A methionine sits on a loop of Protein unc-119 homolog A, offering a greasy, flexible side chain just before the chain straightens into a beta strand. That loop and strand form the site for a 91-residue minibinder. Every structure and outcome here is a prediction, and none rests on a binding measurement.

The target sequence: VSILLNTFFSFFLSSDYLCSPEENVHMIDFTRFKIRDMETGTVLFEITKPPTPGELQPGGKKQCDPNAGRFVRYQFTPAFLQLRQVGATVEFTVGDTPINNFRMIERHYFRDQLLKSFDFEFGFCMPSSKNTCEHIYEFPTLSEEMMREMILHPYETQSDSFYFVDNKLVMHNKADYSYSGGP

The starting binder: MRRRDDFLEIDIRLVDDDGNLFAYGVVRVDDDGNWNVSISVPPGTSASIRYDDDGDLIVRVRKDDKIIELKITRDDDDDDRLDVDIRIRRL

In silico complex, binder last:
């Protein structure tokens, strides 16, 4: 069953993954993600995928979770909630066929409340390409009470990220967030 | 003044002497001032996106011994205009 972008409506955090890892038939592979405070230029978070390698994890245990890599737990400080303008950089590679329209919709929630919905168009991807995308956005205005509640209740801020190729859902990632980190 | 659904857009197409596309990019800014920038390059080309101290967008593409740098600026006096400055250097 395929989910199409123009029939996709969700006001709530999804309870299940809406597509399987095998639906990534375009071989989209995210290789770098960076978040920057645009006011200061400070890099707040950056992760780079190591070169693709051997299939074994260091430490001798084989990872067999079919959802591996589809969930991330972020740990930020309370200062993250004071940001005004944020830049997100995403890098990814694609397989040997072109992608005409690659798009992400990401929704952030605290408990039952939608905080922000992002619609990030990656657009056209050349065959076998390396793609770099940047989105600058204003951080949502949060009341002091909301910020306090988010700080006091780690991992109750959660997100769904939905990725579409030619308006068909091909990837679904989830995350949760803490804002109680030090200092 | 609006070109596409509440945003301004510049399409970037860099083509070599043989007519082959070696970089494709789209730069968009919406009415709220949010940038959405993408650049796609084939093997043998690299690209980066950054912002300078004035907040101007810099798209940098390297192919062979050339660096192509596009500086994209929102006009302070004309809120519906983007200016593009292109510089090409050899390494």
């Amino acid at each position: 069953v395929s989910i199409l972008l123009n029939t996709f409506f969700s006001f709530f955090l999804s309870s299940d993954y809406l597509c399987s890892p095998e639906e990534n038939v375009h071989m989209i592979d995210f290789t770098r993600f960076k978040i920057r405070d645009m006011e200061t230029g400070t890099v707040l978070f950056e992760i780079t995928k190591p070169p693709t390698p051997g299939e074994l994890q260091p430490g001798g245990k084989k990872q067999c979770d079919p959802n591996a890599g589809r969930f991330v737990r972020y740990q930020f400080t309370p200062a993250f909630l004071q940001l005004r303008q944020v830049g997100a950089t995403v890098e990814f590679t694609v397989g040997d066929t072109p992608i005409n329209n690659f798009r992400m919709i990401e929704r952030h929630y605290f408990r039952d409340q939608l905080l922000k919905s992002f619609d990030f168009e990656f657009g056209f991807c050349m065959p076998s390409s390396k793609n770099t995308c940047e989105h600058i956005y204003e951080f949502p205005t949060l009341s002091e009470e909301m910020m306090r509640e988010m700080i006091l209740h780690p991992y109750e801020t959660q997100s769904d990220s939905f990725y579409f190729v030619d308006n068909k859902l091909v990837m679904h990632n989830k995350a949760d967030y803490s804002y109680s980190g030090g200092p | 003044m609006r070109r596409r659904d509440d945003f301004l857009e510049i399409d970037i197409r860099l083509v070599d002497d043989d007519g082959n596309l070696f970089a494709y990019g789209v730069v968009r800014v919406d009415d709220d001032g949010n940038w959405n920038v993408s650049i796609s390059v084939p093997p043998g080309t690299s690209a980066s996106i950054r912002y300078d101290d004035d907040g101007d967008l810099i798209v940098r593409v390297r192919k062979d011994d050339k660096i192509i740098e596009l500086k994209i600026t929102r006009d302070d006096d004309d809120d519906d205009r983007l200016d593009v400055d292109i510089r090409i250097r050899r390494l």

The methionine is M126, and the binder's L21 and P42 rest against it. The binder's third strand runs alongside the target's, with W35, V37, I39 and V41 making backbone hydrogen bonds to I136, E134, T132 and K130, respectively. Residues numbered above 100 belong to the target, and the rest are the binder's unless stated otherwise. Each variant is compared with the parent sequence, the best design up to that point.

What does V41I/P42K do where the third strand ends? It ranks worse. I41 keeps valine's backbone bond and contact with K130, and K42 still leans on M126. Y51 gains a hydrogen bond to E134, but P43 leaves S128, so the swaps may shift the binder's loop.

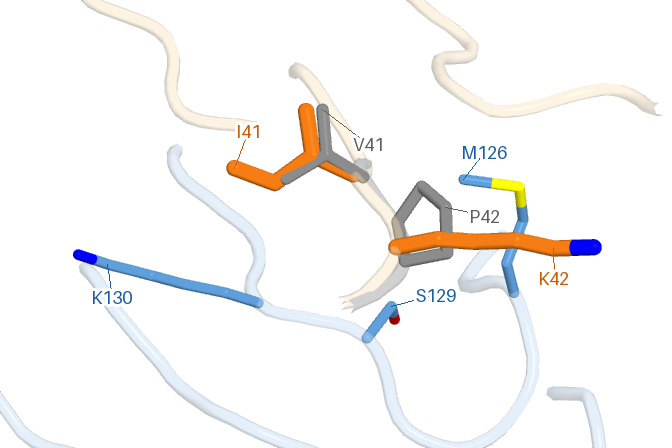
V41I/P42K beside M126, S129 and K130, with old side chains in gray, new ones in orange and target residues in blue. In every panel, a dashed line is a polar contact in that particular model; the discussion ignores those that don't recur across predictions.

How about I39L/P42V? This pair is computed to be unfavorable. The backbone bond from position 39 to T132 survives, as does the contact between position 42 and M126. The losses are on the fourth strand, where I49 parts from E134 and Y51 from I136, suggesting that even mild swaps can disturb a neighboring strand.

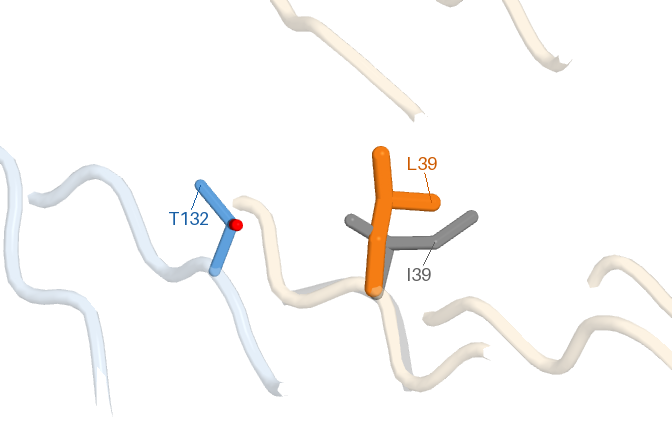
I39L next to the target's T132.

What comes of R28V/V41I/P42Y/I49M? It ranks far worse, and the binder can no longer be placed reliably on the target. In the parent sequence, R28 forms a salt bridge with E121 and I49 lies against T132 and E134. Valine cannot supply that charge pairing, but any of the swaps could contribute.

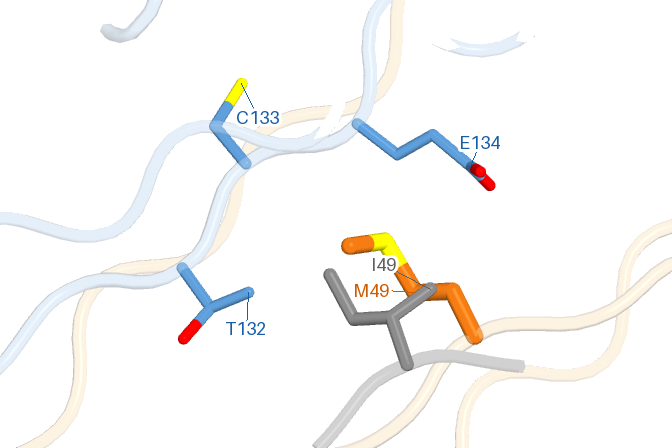
I49M with the target's T132, C133 and E134.

Where does I39T/S40D/I49T/Y51L land? It is computed to be strongly unfavorable, with no dependable bound structure. The original S40 hydrogen bonds to S129, N131 and the backbone of M126. Aspartate brings a charge and lacks serine's donor hydroxyl, which may suit that niche poorly. The other swaps all shrink large strand residues, so the cause stays open.

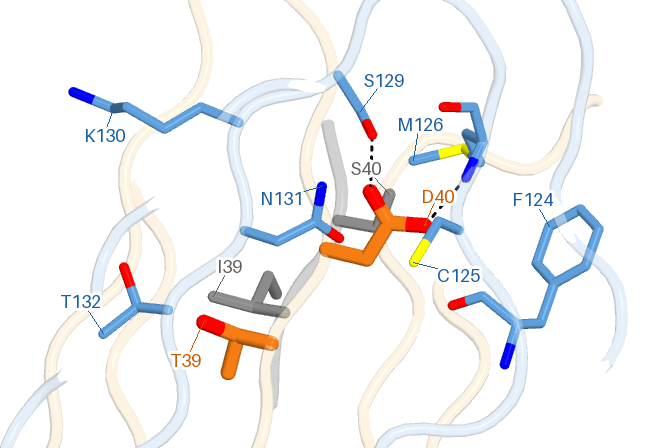
S40D and I39T along the target's F124 to M126 and S129 to T132.

And I10T/N36V/I39V/Y51S? The variant ranks worse. V36 settles against H135, which asparagine only grazed, and N34 gains contacts with Y137 and the E138 backbone. V39 retains its bond to T132, while position 10 stays out of steady contact. However, Y51 covered E134, I136 and the target's M38, and serine hardly reaches the target. Losing that broad aromatic surface plausibly outweighs the gains.

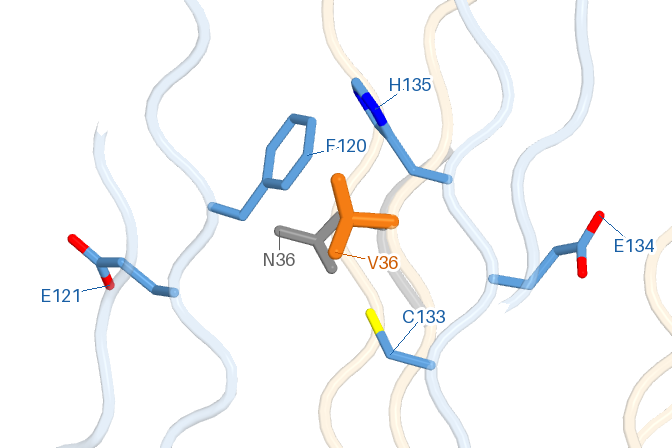
N36V near the target's E121, E134 and H135.

What happens with N36P/S38N in the middle of the third strand? It is computed to be unfavorable. P36 touches H135. N38 trades serine's hydrogen bond to the F122 backbone for one to the E121 backbone, and rests on F122 and C133. Meanwhile, W35 loses both its backbone bond and its packing with I136. Proline restricts the backbone and fits beta strands poorly, a likely reason for the pairing to fray next door.

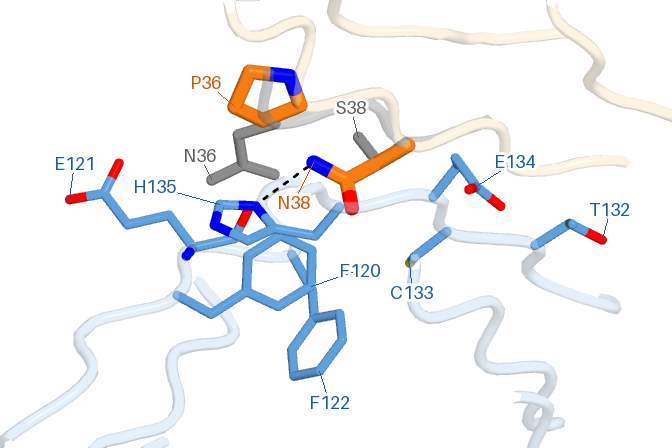
S38N and N36P among the target's E121, F122, C133 and H135.

How does N36V/Y51I compare? It ranks worse than the parent sequence. V36 again meets H135, and N34 gains a hydrogen bond to E138. Isoleucine at 51 keeps I136 but gives up E134 and the target's M38, and the R28 salt bridge to E121 disappears too. A smaller hydrophobic residue seems an incomplete substitute for tyrosine, although that swap is not isolated here.

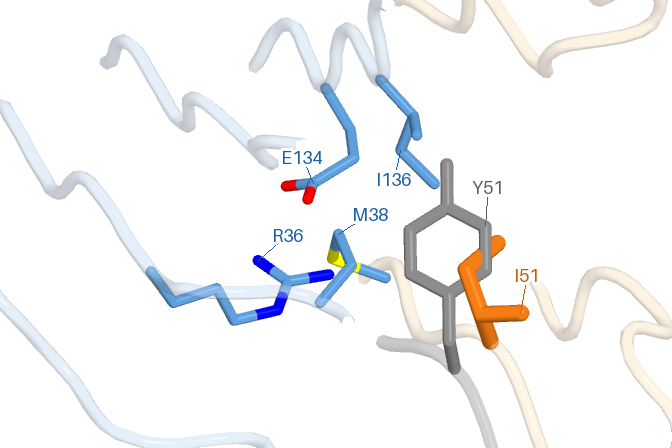
Y51I facing the target's R36, M38, E134 and I136.

What is the effect of R28K/N34D/V37R/I39V? The result is far worse, and the modelled complex is too uncertain to read. Before the swaps, R28 paired with E121, N34 lay against I136, and V37 and I39 bonded to the target's backbone. V37R replaces a good strand former with a long, positive side chain near the target's R36, so repulsion is one possibility.

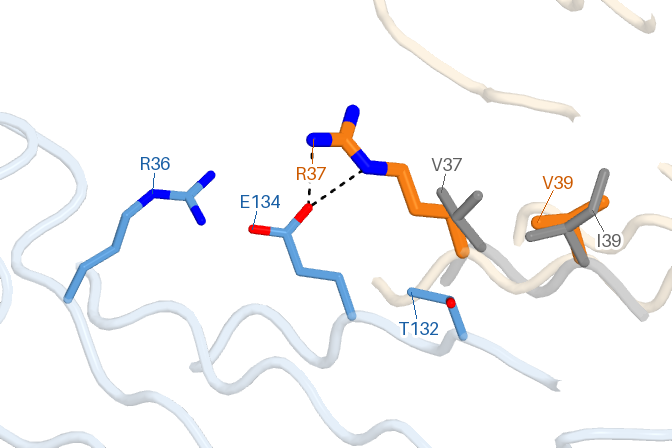
V37R and I39V opposite the target's R36, T132 and E134.

What about N36Q/S38N? It ranks better and becomes the parent sequence. Q36 lies against H135, which N36 only brushed. N38 again bonds to the E121 backbone and contacts F122 and C133, and now also hydrogen bonds to H135. This variant differs from N36P/S38N only at position 36, so glutamine is favored over proline there, probably because it reaches H135 while leaving the strand pairing intact. The gain over the starting binder belongs to the pair.

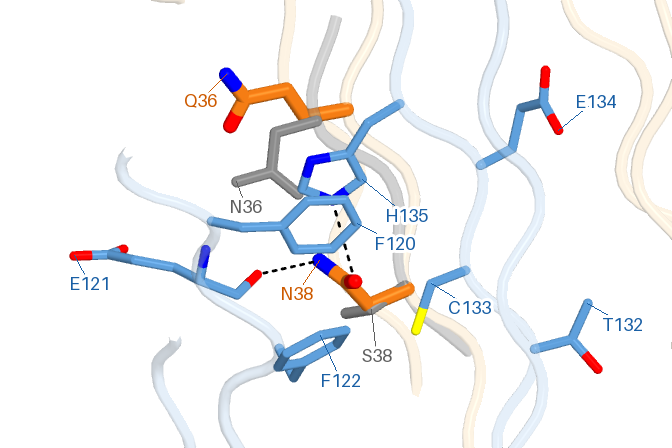
S38N and N36Q among the target's E121, F122, C133 and H135.

On that background, how does N34Q/I39V/P42A/R87D fare? It is computed to be unfavorable. N34 had a hydrogen bond to the target's Q85 and rested on I136, whereas Q34 only skims the surface. A42 largely lets go of M126, and N38 loses its bond to H135. V39 keeps the backbone pairing, and position 87 has no lasting contact either way. Glutamine's extra length may misplace the amide at 34.

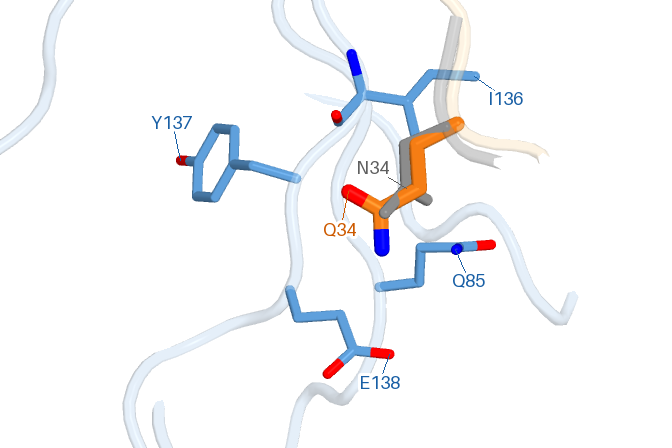
N34Q beside the target's Q85, I136, Y137 and E138.

Does L21I/V41K/P42V/A47G change the ranking? Yes, it ranks far worse. I21 mostly withdraws from M126, though V42 stays against it, and G47 loses alanine's faint touch on T132. Yet K41 keeps its backbone pairing and adds hydrogen bonds to T132 and the K130 backbone, while N38 and S40 also gain contacts. These changes do not explain so large a drop. Glycine may destabilize the fourth strand.

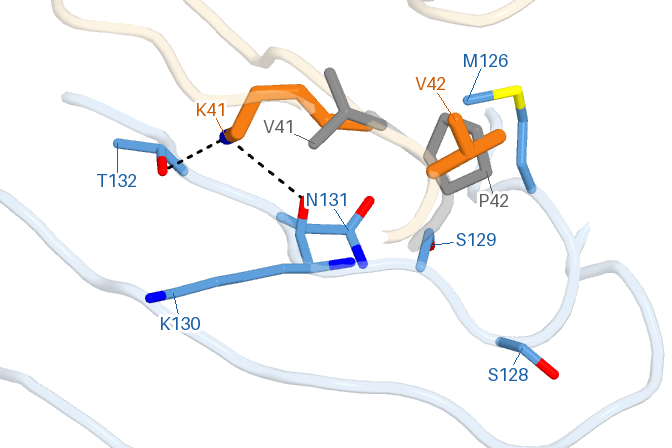
V41K and P42V near the target's M126, K130 and T132.

What follows from L21M/D32R/I39V/P42A? The combination is computed to be favorable, and all of it carries forward into the parent sequence. D32 had no steady partner, but R32 lies along E138 and forms a salt bridge with it. M21 maintains the contact with M126, A42 mostly relinquishes it, and V39 still bonds to T132. Turning a negative charge positive near a glutamate is an appealing explanation, especially as I39V and P42A also appeared together in a variant that ranked worse. Still, D32R is never tried alone.

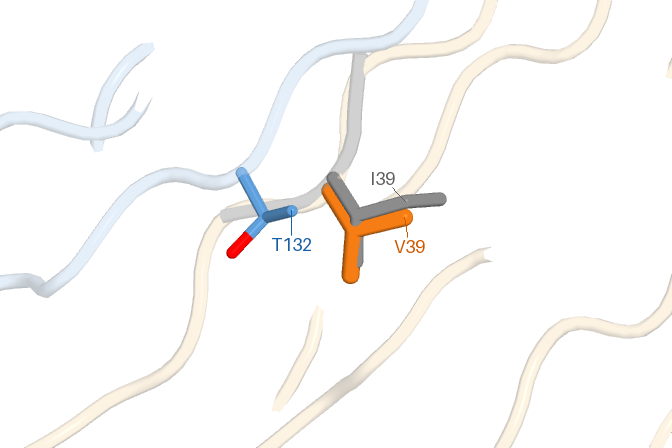
I39V next to the target's T132.

How does the new parent sequence respond to M1S/N34Q? The variant ranks worse. Position 1 makes no steady contact before or after. N34 hydrogen bonded to the target's Q85 and E138 while touching I136, but Q34 engages only E138. N38 again loses its bond to H135, and I49 leaves C133. This strengthens the inference that the shorter amide fits position 34 better.

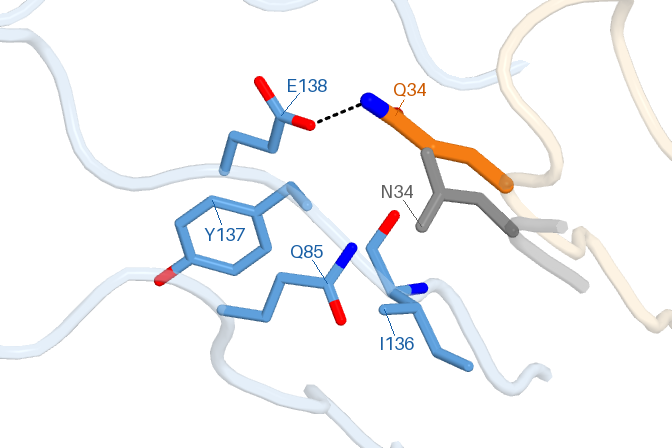
N34Q with the target's Q85, I136, Y137 and E138.

What does M21P/A23L/P43D/I49T bring? It is computed to be strongly unfavorable. P21 scarcely reaches M126, and L23 engages it no more than alanine did. D43 drifts from S128. T49 hydrogen bonds to E134 but gives up isoleucine's packing across T132, C133 and E134. The new polar bond apparently cannot offset nonpolar contact lost in several places.

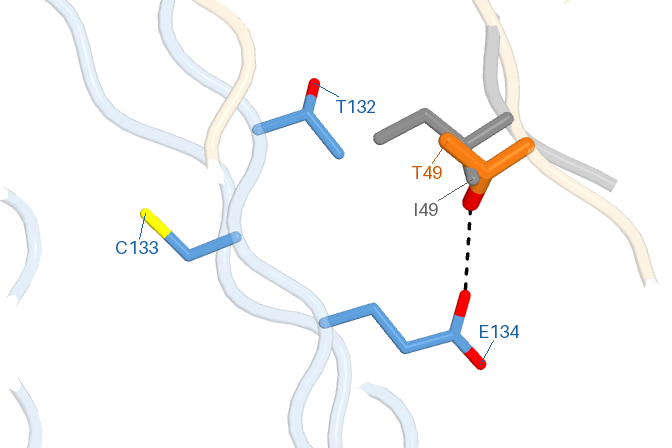
I49T against the target's T132, C133 and E134.

And R4Y/M21Y/N38Q/S40Y? It ranks far worse, leaving no trustworthy arrangement of the two chains. R4 had no stable contact to lose, but M21, N38 and S40 all met the target directly, and each becomes larger. Crowding is a reasonable guess, particularly where a tyrosine ring replaces the small serine tucked against the target's loop.

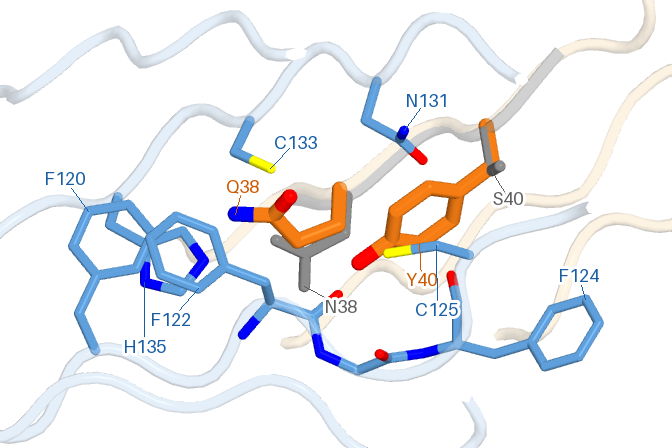
S40Y and N38Q laid onto the earlier design's pose, near the target's F122, F124, N131, C133 and H135.

Where does V37N/S40T stand? It is computed to be unfavorable. N37 keeps the backbone bond to E134. T40 preserves serine's hydrogen bonds and adds packing against F124, C125 and M126, and A42 now meets M126 as well. Elsewhere, Y24 loses M126 and I49 loses C133 and E134. Threonine's extra methyl may displace its neighbors, or asparagine may support the strand less well than valine.

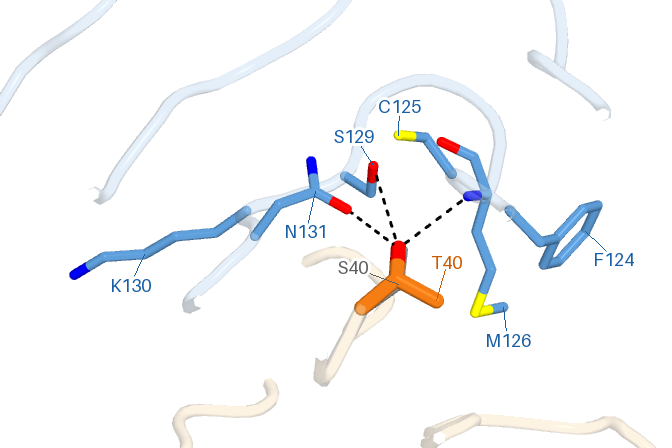
S40T beside the target's F124, C125, M126, S129 and N131.

The best design overall is therefore L21M/D32R/N36Q/S38N/I39V/P42A, which ranks better than the starting binder and has a confidently predicted interface.

Its sequence: MRRRDDFLEIDIRLVDDDGNMFAYGVVRVDDRGNWQVNVSVAPGTSASIRYDDDGDLIVRVRKDDKIIELKITRDDDDDDRLDVDIRIRRL

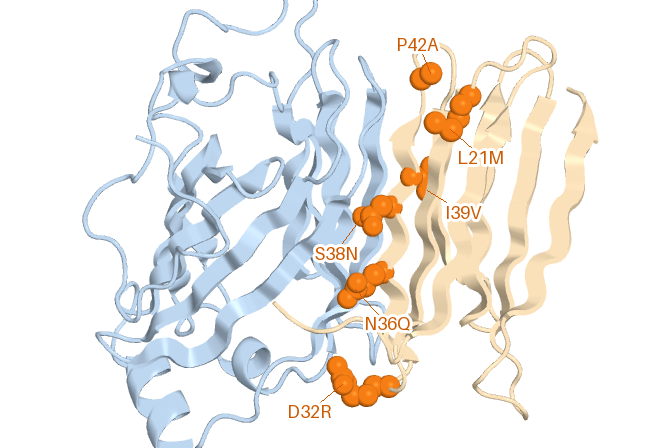
The whole final complex, with the target in pale blue, the binder in pale orange and side chains that differ from the start as orange spheres.

For this target, the predictions favor a binder that extends its beta sheet, pairing W35, V37, V39 and V41 with I136, E134, T132 and K130. Both isoleucine and valine maintain that bond at 39. Between these positions, the favored side chains are neutral, polar and closely sized: asparagine at 34 for the target's Q85 and E138, glutamine at 36 and asparagine at 38 around H135, and serine at 40 against the M126 loop.

Around the strand, the favored design places arginines at 28 and 32 opposite E121 and E138. It covers M126 with M21 and Y24, the latter also touching F124, keeps P43 against S128, and lays hydrophobic I49 and aromatic Y51 across the target's strand. Position 42 need not press on M126.

Because the swaps came in groups, the cautions are inferences. The predictions lean against proline or new charges in the pairing strand, a longer amide at 34, extra bulk at 40, smaller residues at 49 and 51, and anything that pulls position 21 off M126. Several variants add hydrogen bonds and still rank worse, so a new contact looks most promising when the existing pairing and packing survive alongside it.